The target is a superoxide dismutase from flowering plants (Mesangiospermae): MKAANGNPKGVALIIGDNNVRGSLQFLQHPNGTTHVTGRITGLSPGFHGFHIHAFGDTTNGCNSTGPHFNPLKKDHGAPSDDERHAGDLGNIVAGPDGVAEISIRDTQIPLTGVHSIIGRAVVVHADPDDLGKGGHELSKSTGNAGARIACETYTDTNYKSIPNGHTRSVSTERSYTENKNKNKTEQSYS

The starting design is an 87-residue minibinder: ESKSEKLIKIIDELIEKVEEAGDDVEKILEIGDEAIKKAKKLGKKSRKARVLISQYKEVLMFLRSERMRKVAFDYFKKQLKKIKASQ

Predicted starting complex, target first:
Amino acid sequence: MKAANGNPKGVALIIGDNNVRGSLQFLQHPNGTTHVTGRITGLSPGFHGFHIHAFGDTTNGCNSTGPHFNPLKKDHGAPSDDERHAGDLGNIVAGPDGVAEISIRDTQIPLTGVHSIIGRAVVVHADPDDLGKGGHELSKSTGNAGARIACETYTDTNYKSIPNGHTRSVSTERSYTENKNKNKTEQSYS
Amino acid sequence: ESKSEKLIKIIDELIEKVEEAGDDVEKILEIGDEAIKKAKKLGKKSRKARVLISQYKEVLMFLRSERMRKVAFDYFKKQLKKIKASQ
Repeated sequence: MKAANGNPKGVALIIGDNNVRGSLQFLQHPNGTTHVTGRITGLSPGFHGFHIHAFGDTTNGCNSTGPHFNPLKKDHGAPSDDERHAGDLGNIVAGPDGVAEISIRDTQIPLTGVHSIIGRAVVVHADPDDLGKGGHELSKSTGNAGARIACETYTDTNYKSIPNGHTRSVSTERSYTENKNKNKTEQSYS
Repeated sequence: ESKSEKLIKIIDELIEKVEEAGDDVEKILEIGDEAIKKAKKLGKKSRKARVLISQYKEVLMFLRSERMRKVAFDYFKKQLKKIKASQ
């Protein structure tokens, strides 16, 4: 579907262990809210940490995606906290059938500008995110959410951004340095 | 009685009543809402109170869903026990 009202749009294709699969759509509204919608299947029933990680680098599976996207250098928290990483999207919940239906609205994951999440990675974790409140040594860094069991797959045909008036797959040069430093506007890559 | 001791009592009562309520969603939500009201009176400076409020908010929408209720309920009970055990 085209971005009929010109709002920035992104997509992520999720792949992981044990046949975890899914797709996510990101739509940025004019009021600064990004709406993340989609569906992930193959998850164990329960709560799973769900974060934007700094690097869209999947050359070593989900392990190469780096830390949570944290441009303001804050501690890990819940989405509703002032003290949180920009990438701290909390938990998604898989029902008894292993399916998580996702609908998240957040103001810290824009698709444009210096804090754009384009070119970064969506990562699903094995365990619940304690939202920075678990009292564990990892609570203020990762939420003690455990292993990275699924993430956005990078390919030359993966679709991460939809420029106004464009609906094709984005091809791009991807580098570790570009992903660490900042996201490119209107990503031409995968 | 300290604020921490009051909160532990709130959590103990919450765990007990939720276990007794079984599958009665409206009763579980009523019990949870009452516990949150008590926790808010202890003030925002209590870490355990903030965690309890946060955990309830996180699970609330899923407790209302027949499909998700058991998963959310099992998770909420585990989190209550963790909050009680934490310092």

Every structure and binding outcome here comes from a model, and none has been measured.

The site is a patch of strands and loops. On binder helix 3, V51 and S54 touch target K133, E58 and V59 lie against target F47, and F62 covers target V93. E58 also hydrogen-bonds to target N91. On binder helix 4, M68, V71 and Y75 cover target P45, G46, F47, V93, G95, P96 and P128, while R67 pairs with target D97.

## Candidate 1: E58N+R67A+V71Y

With E58N+R67A+V71Y in place, predicted binding falls sharply. The variant cannot be placed reliably, so its contacts are unknown. Alanine cannot keep binder R67's salt bridge to target D97, asparagine shortens the reach toward target N91, and tyrosine may crowd the target's proline and glycine loops where V71 sits. Any of these could contribute.

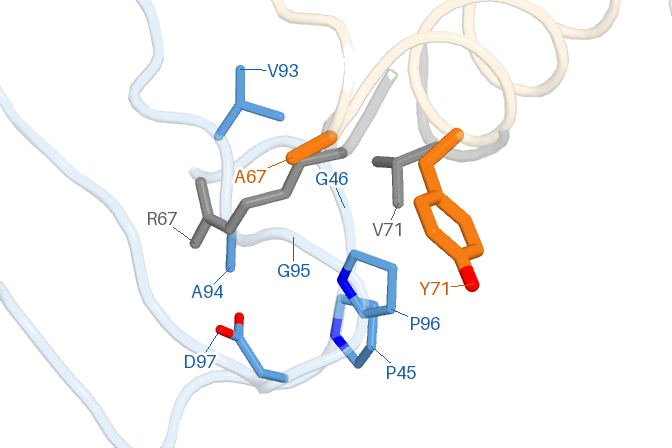
V71Y and R67A laid onto the earlier pose near target P45, P96 and D97, with old side chains gray, new ones orange and target residues blue. Each close-up shows one of several predicted models, with close polar atoms joined by dashes; only those that persist from model to model count as bonds in the text.

## Candidate 2: K78S

The modelled interaction between the target and the K78S variant suffers. Neither residue at this helix 4 position keeps a contact with the target, yet the hydrogen bond from binder E58 to target N91 disappears. The effect is presumably indirect, perhaps because serine supports a helix less well than lysine.

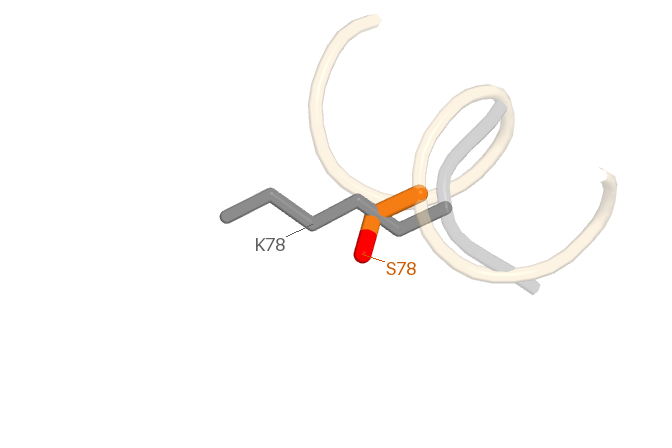
K78S, with no target residue near enough to draw.

## Candidate 3: S54F+M68G+V71D

What S54F+M68G+V71D produces is much weaker predicted binding, with no dependable pose. Glycine removes the binder side chain covering target V93 and G95, aspartate brings charge to target P45 and P96, and phenylalanine adds bulk beside target K133. Losing nonpolar cover is a plausible cause, though the mutations cannot be separated.

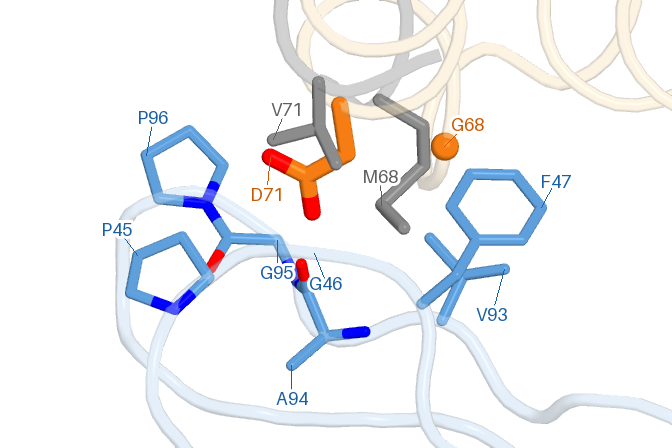
V71D and M68G laid onto the earlier pose beside target P45, V93, G95 and P96.

## Candidate 4: S54A+E58I+F62L

For computed binding, S54A+E58I+F62L is very harmful. The binder's placement becomes uncertain. All three mutations alter the contact face of helix 3: isoleucine cannot reproduce the hydrogen bond to target N91, leucine replaces the ring on target V93, and alanine drops a hydroxyl near target K133. Making this face less polar does not appear sufficient for a fit.

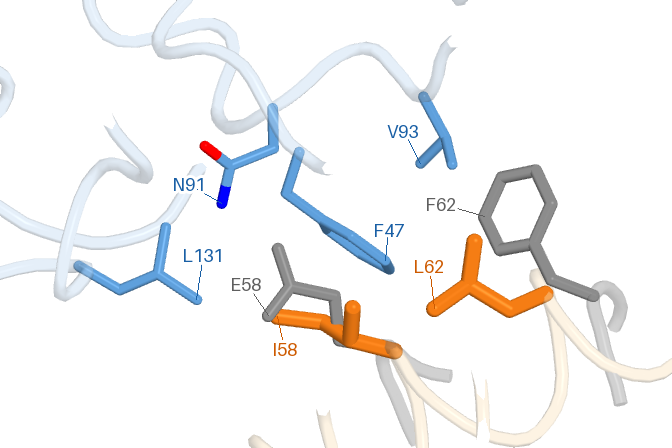
E58I and F62L laid onto the earlier pose with target F47, N91, V93 and L131.

## Candidate 5: K40E

With K40E in place, expected binding falls. Binder position 40 lies on helix 2 and has no lasting contact with the target before or after the charge reversal. The contacts do not explain the loss.

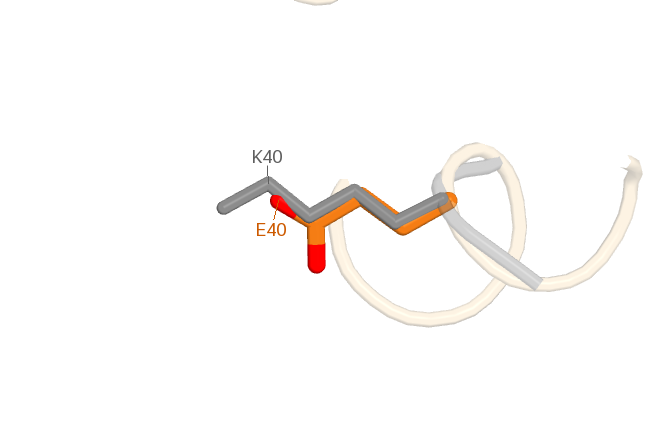
K40E, with the old binder laid onto the new pose and no target residue within drawing range.

## Candidate 6: S54N

The predicted interaction with the target suffers in the S54N variant. Asparagine on binder helix 3 rests against target K133 just as serine does, so the contacts offer no clear cause. The amide may suit this helical position less well.

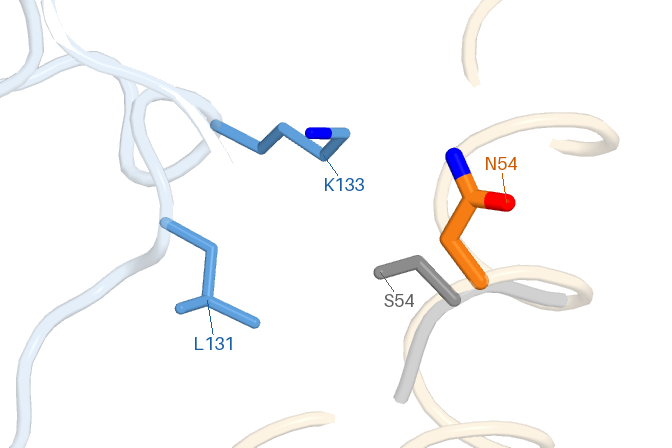
S54N beside target L131 and K133.

## Candidate 7: R67K

R67K produces weaker modelled binding. Lysine on helix 4 keeps the salt bridge to target D97 but lacks arginine's hydrogen bond to the backbone of target V99. Binder V51 also loses touch with target K133. This suggests that arginine's branched hydrogen-bonding group supplies more than charge in this pose. The starting sequence remains the working design.

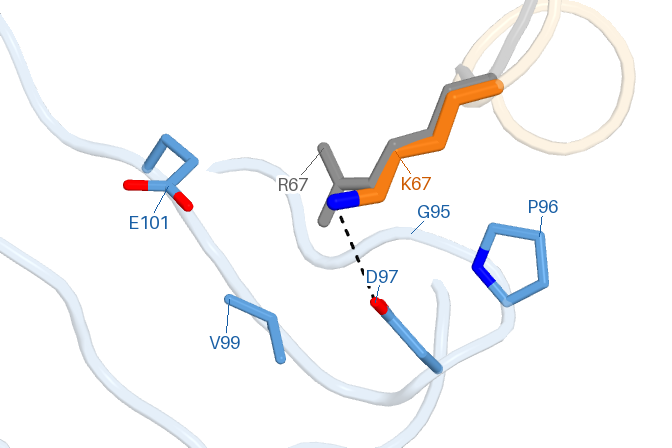
R67K near target D97, V99 and E101.

## Candidate 8: Q55L

For predicted binding, Q55L is beneficial. Glutamine on helix 3 only grazes target L131, and leucine has no persistent target contact at all. Elsewhere, binder M68 gains contact with target A94. The benefit may be indirect, through a steadier helix or a small adjustment in seating. This candidate becomes the working design.

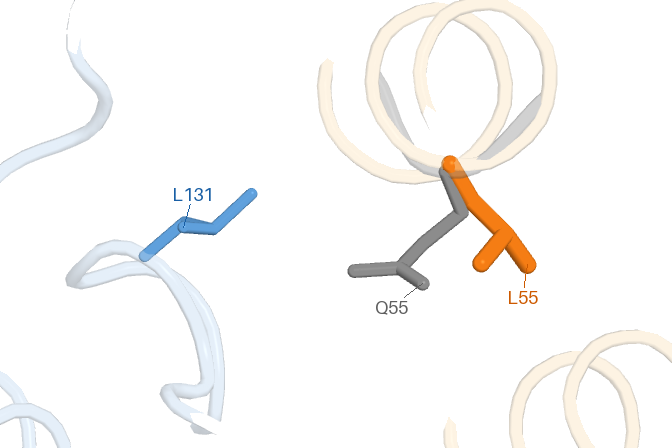
Q55L beside target L131.

## Candidate 9: L55Q+F62Q+S86A

With L55Q+F62Q+S86A in place, computed binding falls steeply. Restored Q55 again brushes target L131, Q62 still lies against target V93, and binder position 86 stays clear of the interface. Undoing the previous gain probably costs something, and a polar amide may cover valine less well than a phenyl ring does. The share of each mutation is unresolved.

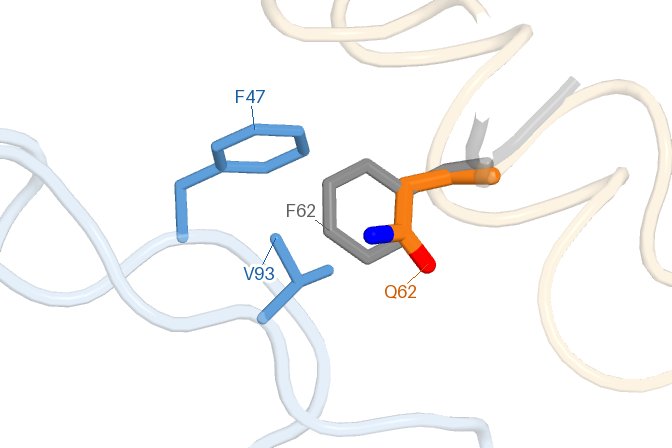
F62Q with target F47 and V93.

## Candidate 10: F62Y

The modelled interaction is essentially unaffected by F62Y. Tyrosine preserves the aromatic contact with target V93. Binder R47 gains a hydrogen bond to the backbone of target K133, while binder M68 loses target A94, and these changes may offset each other. The working design keeps F62.

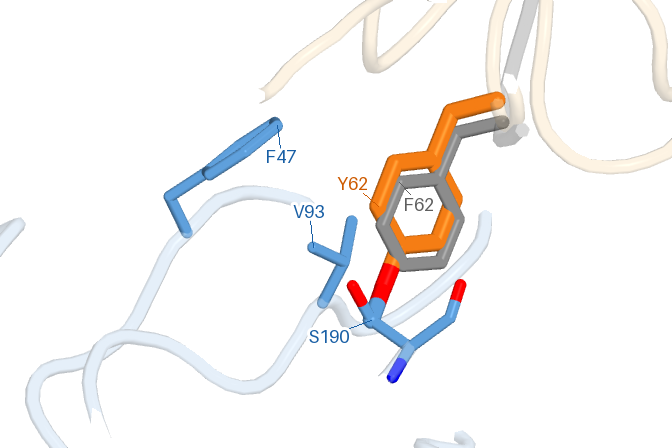
F62Y with target F47, V93 and S190.

## Candidate 11: E58S+R67K+V71A

What E58S+R67K+V71A produces is far weaker predicted binding. No trustworthy pose emerges. Serine is probably too short to replace binder E58 against target F47 and N91, and alanine offers less surface to target P45 and P96. R67K has already been unfavorable alone, but its share here is unknown.

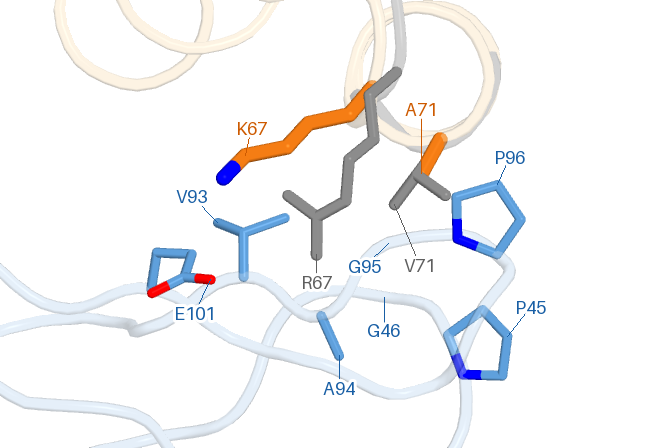
V71A and R67K laid onto the earlier pose near target P45, G95, P96 and E101.

## Candidate 12: L55Q+F62Q+V71A

For predicted binding, L55Q+F62Q+V71A is highly beneficial. The binder shifts on the target. Where L55 had no regular partner, Q55 lies against target F47 and L131 and hydrogen-bonds to the backbone of target D129. Binder position 62 leaves target V93 for I104, and its new amide bonds to the backbone of target R105. A71 only skims target V93 and G95, giving up valine's contacts with target P45, G46 and P96.

Binder R47 gains target G134 and G135, and binder V51 gains target D130. In exchange, binder E58 lets go of target F47 and N91, and binder R67 loses its bond to target V99.

Candidate 9 has the same glutamines and candidate 11 the same alanine, and both fare badly, so the combination seems to matter. A smaller residue at 71 may allow a seating in which both amides reach the target backbone. This candidate becomes the working design.

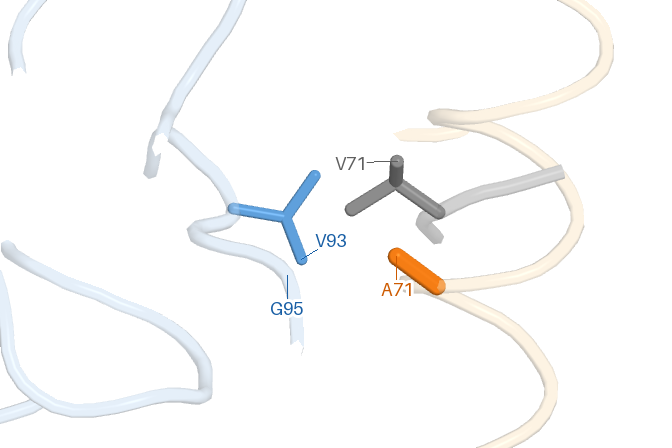
V71A near target V93 and G95, with the old binder laid onto the new pose.

## Candidate 13: S54T

With S54T in place, expected binding stays about level. Threonine keeps serine's contact with target K133 and also reaches target L131, plausibly through its extra methyl group. The added contact brings no clear advantage, and the working design retains S54.

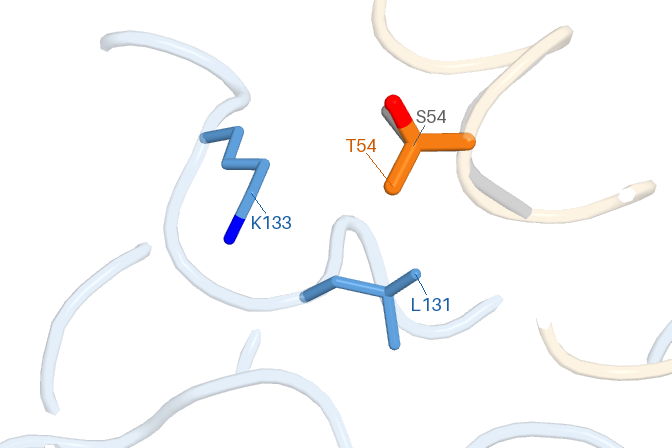
S54T beside target L131 and K133.

## Candidate 14: Q55F+A71Q+A72W

The computed interaction between the target and the Q55F+A71Q+A72W variant suffers badly, and the pose is unresolved. Phenylalanine cannot make binder Q55's hydrogen bond to target D129. On helix 4, both alanines sit near target V93, where glutamine and tryptophan may not fit. A lost bond, crowding or both could be responsible.

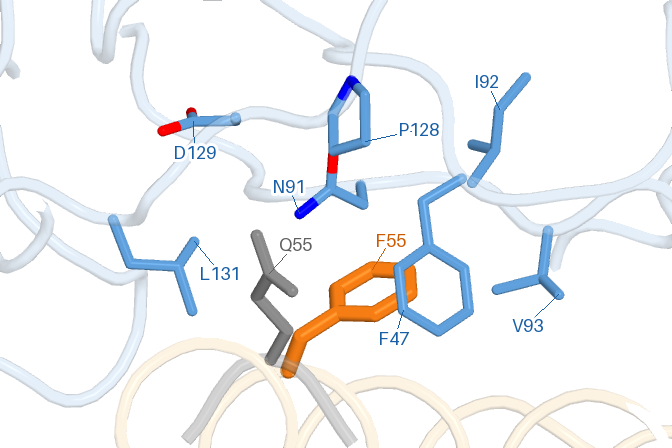
Q55F among target F47, N91, D129 and L131.

## Candidate 15: S54Y+R67E+R69I

S54Y+R67E+R69I produces nearly unaltered predicted binding. Tyrosine keeps the contact with target K133, and binder position 69 remains off the interface. In the working design, R67 forms a salt bridge with target E101 but lies near positively charged target R39. Glutamate loses that bridge and faces a like charge in E101 instead. Binder M68 gains target V93, which may compensate. None of these mutations is carried forward.

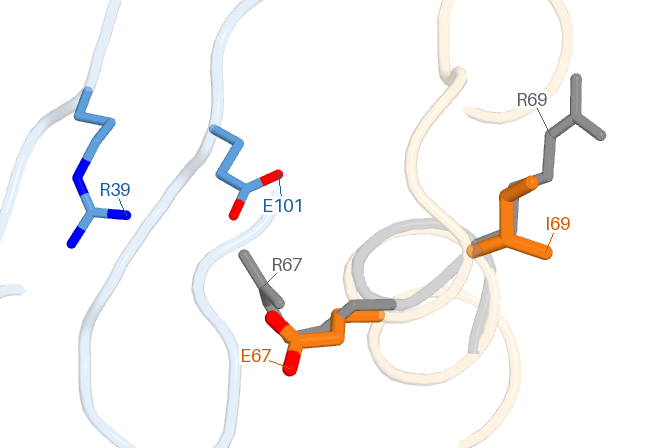
R67E and R69I with target R39 and E101.

## Candidate 16: Q55I

For modelled binding, Q55I is severely harmful. The binder no longer settles into a credible pose. Isoleucine has no amide to bond with the backbone of target D129, and its branched shape may fit poorly against target F47 and L131. Leucine helps at this position in the earlier pose, so the preference for glutamine seems specific to the shifted one.

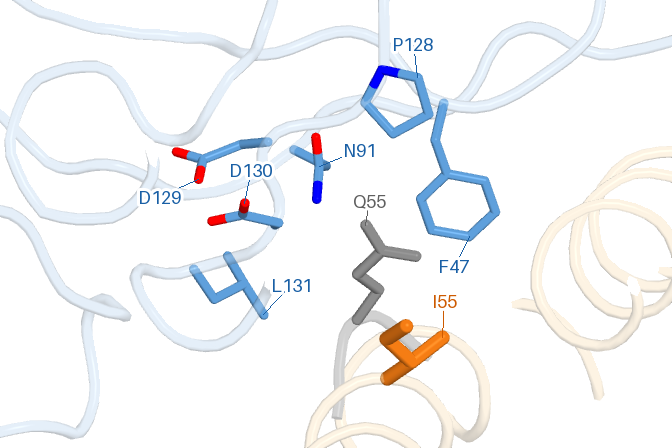
Q55I among target F47, D129, D130 and L131.

## The final design and what the target favors

The best design overall is candidate 12: ESKSEKLIKIIDELIEKVEEAGDDVEKILEIGDEAIKKAKKLGKKSRKARVLISQYKEVLMQLRSERMRKAAFDYFKKQLKKIKASQ

It differs from the start by F62Q+V71A, since position 55 has returned to glutamine. Its predicted binding is far better, and its interface is modelled with confidence.

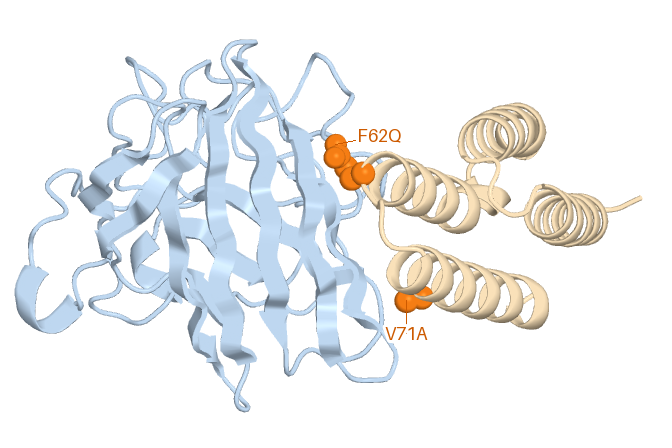
The whole final complex, with the target pale blue, the binder pale orange and side chains that differ from the start as orange spheres.

The predictions favor a helix 3 that combines nonpolar contact with hydrogen bonds to the target backbone. Binder Q55 bonds to target D129, Q62 to target R105, and E58 to target S80 while resting against target A78, P79 and L131. Long polar side chains suit these positions, with the most direct evidence at 55. Binder R47, V51 and S54 line the target loop from D130 to G135, and serine or threonine serves at 54.

Around target F47 and V93, the modelled interface uses nonpolar or aromatic cover from binder V59, L63, A72 and Y75. Alanine at 71 is favored in company with the two glutamines. Binder S65, R67 and M68 meet target E101, although the charge at 67 appears negotiable in this pose.

The predictions argue against isoleucine in place of Q55, and against combinations that put bulk or charge at 71, enlarge 72 or strip away M68. They also favor judging each side chain within its pose, since mutations that fare badly in one combination can fare well in another.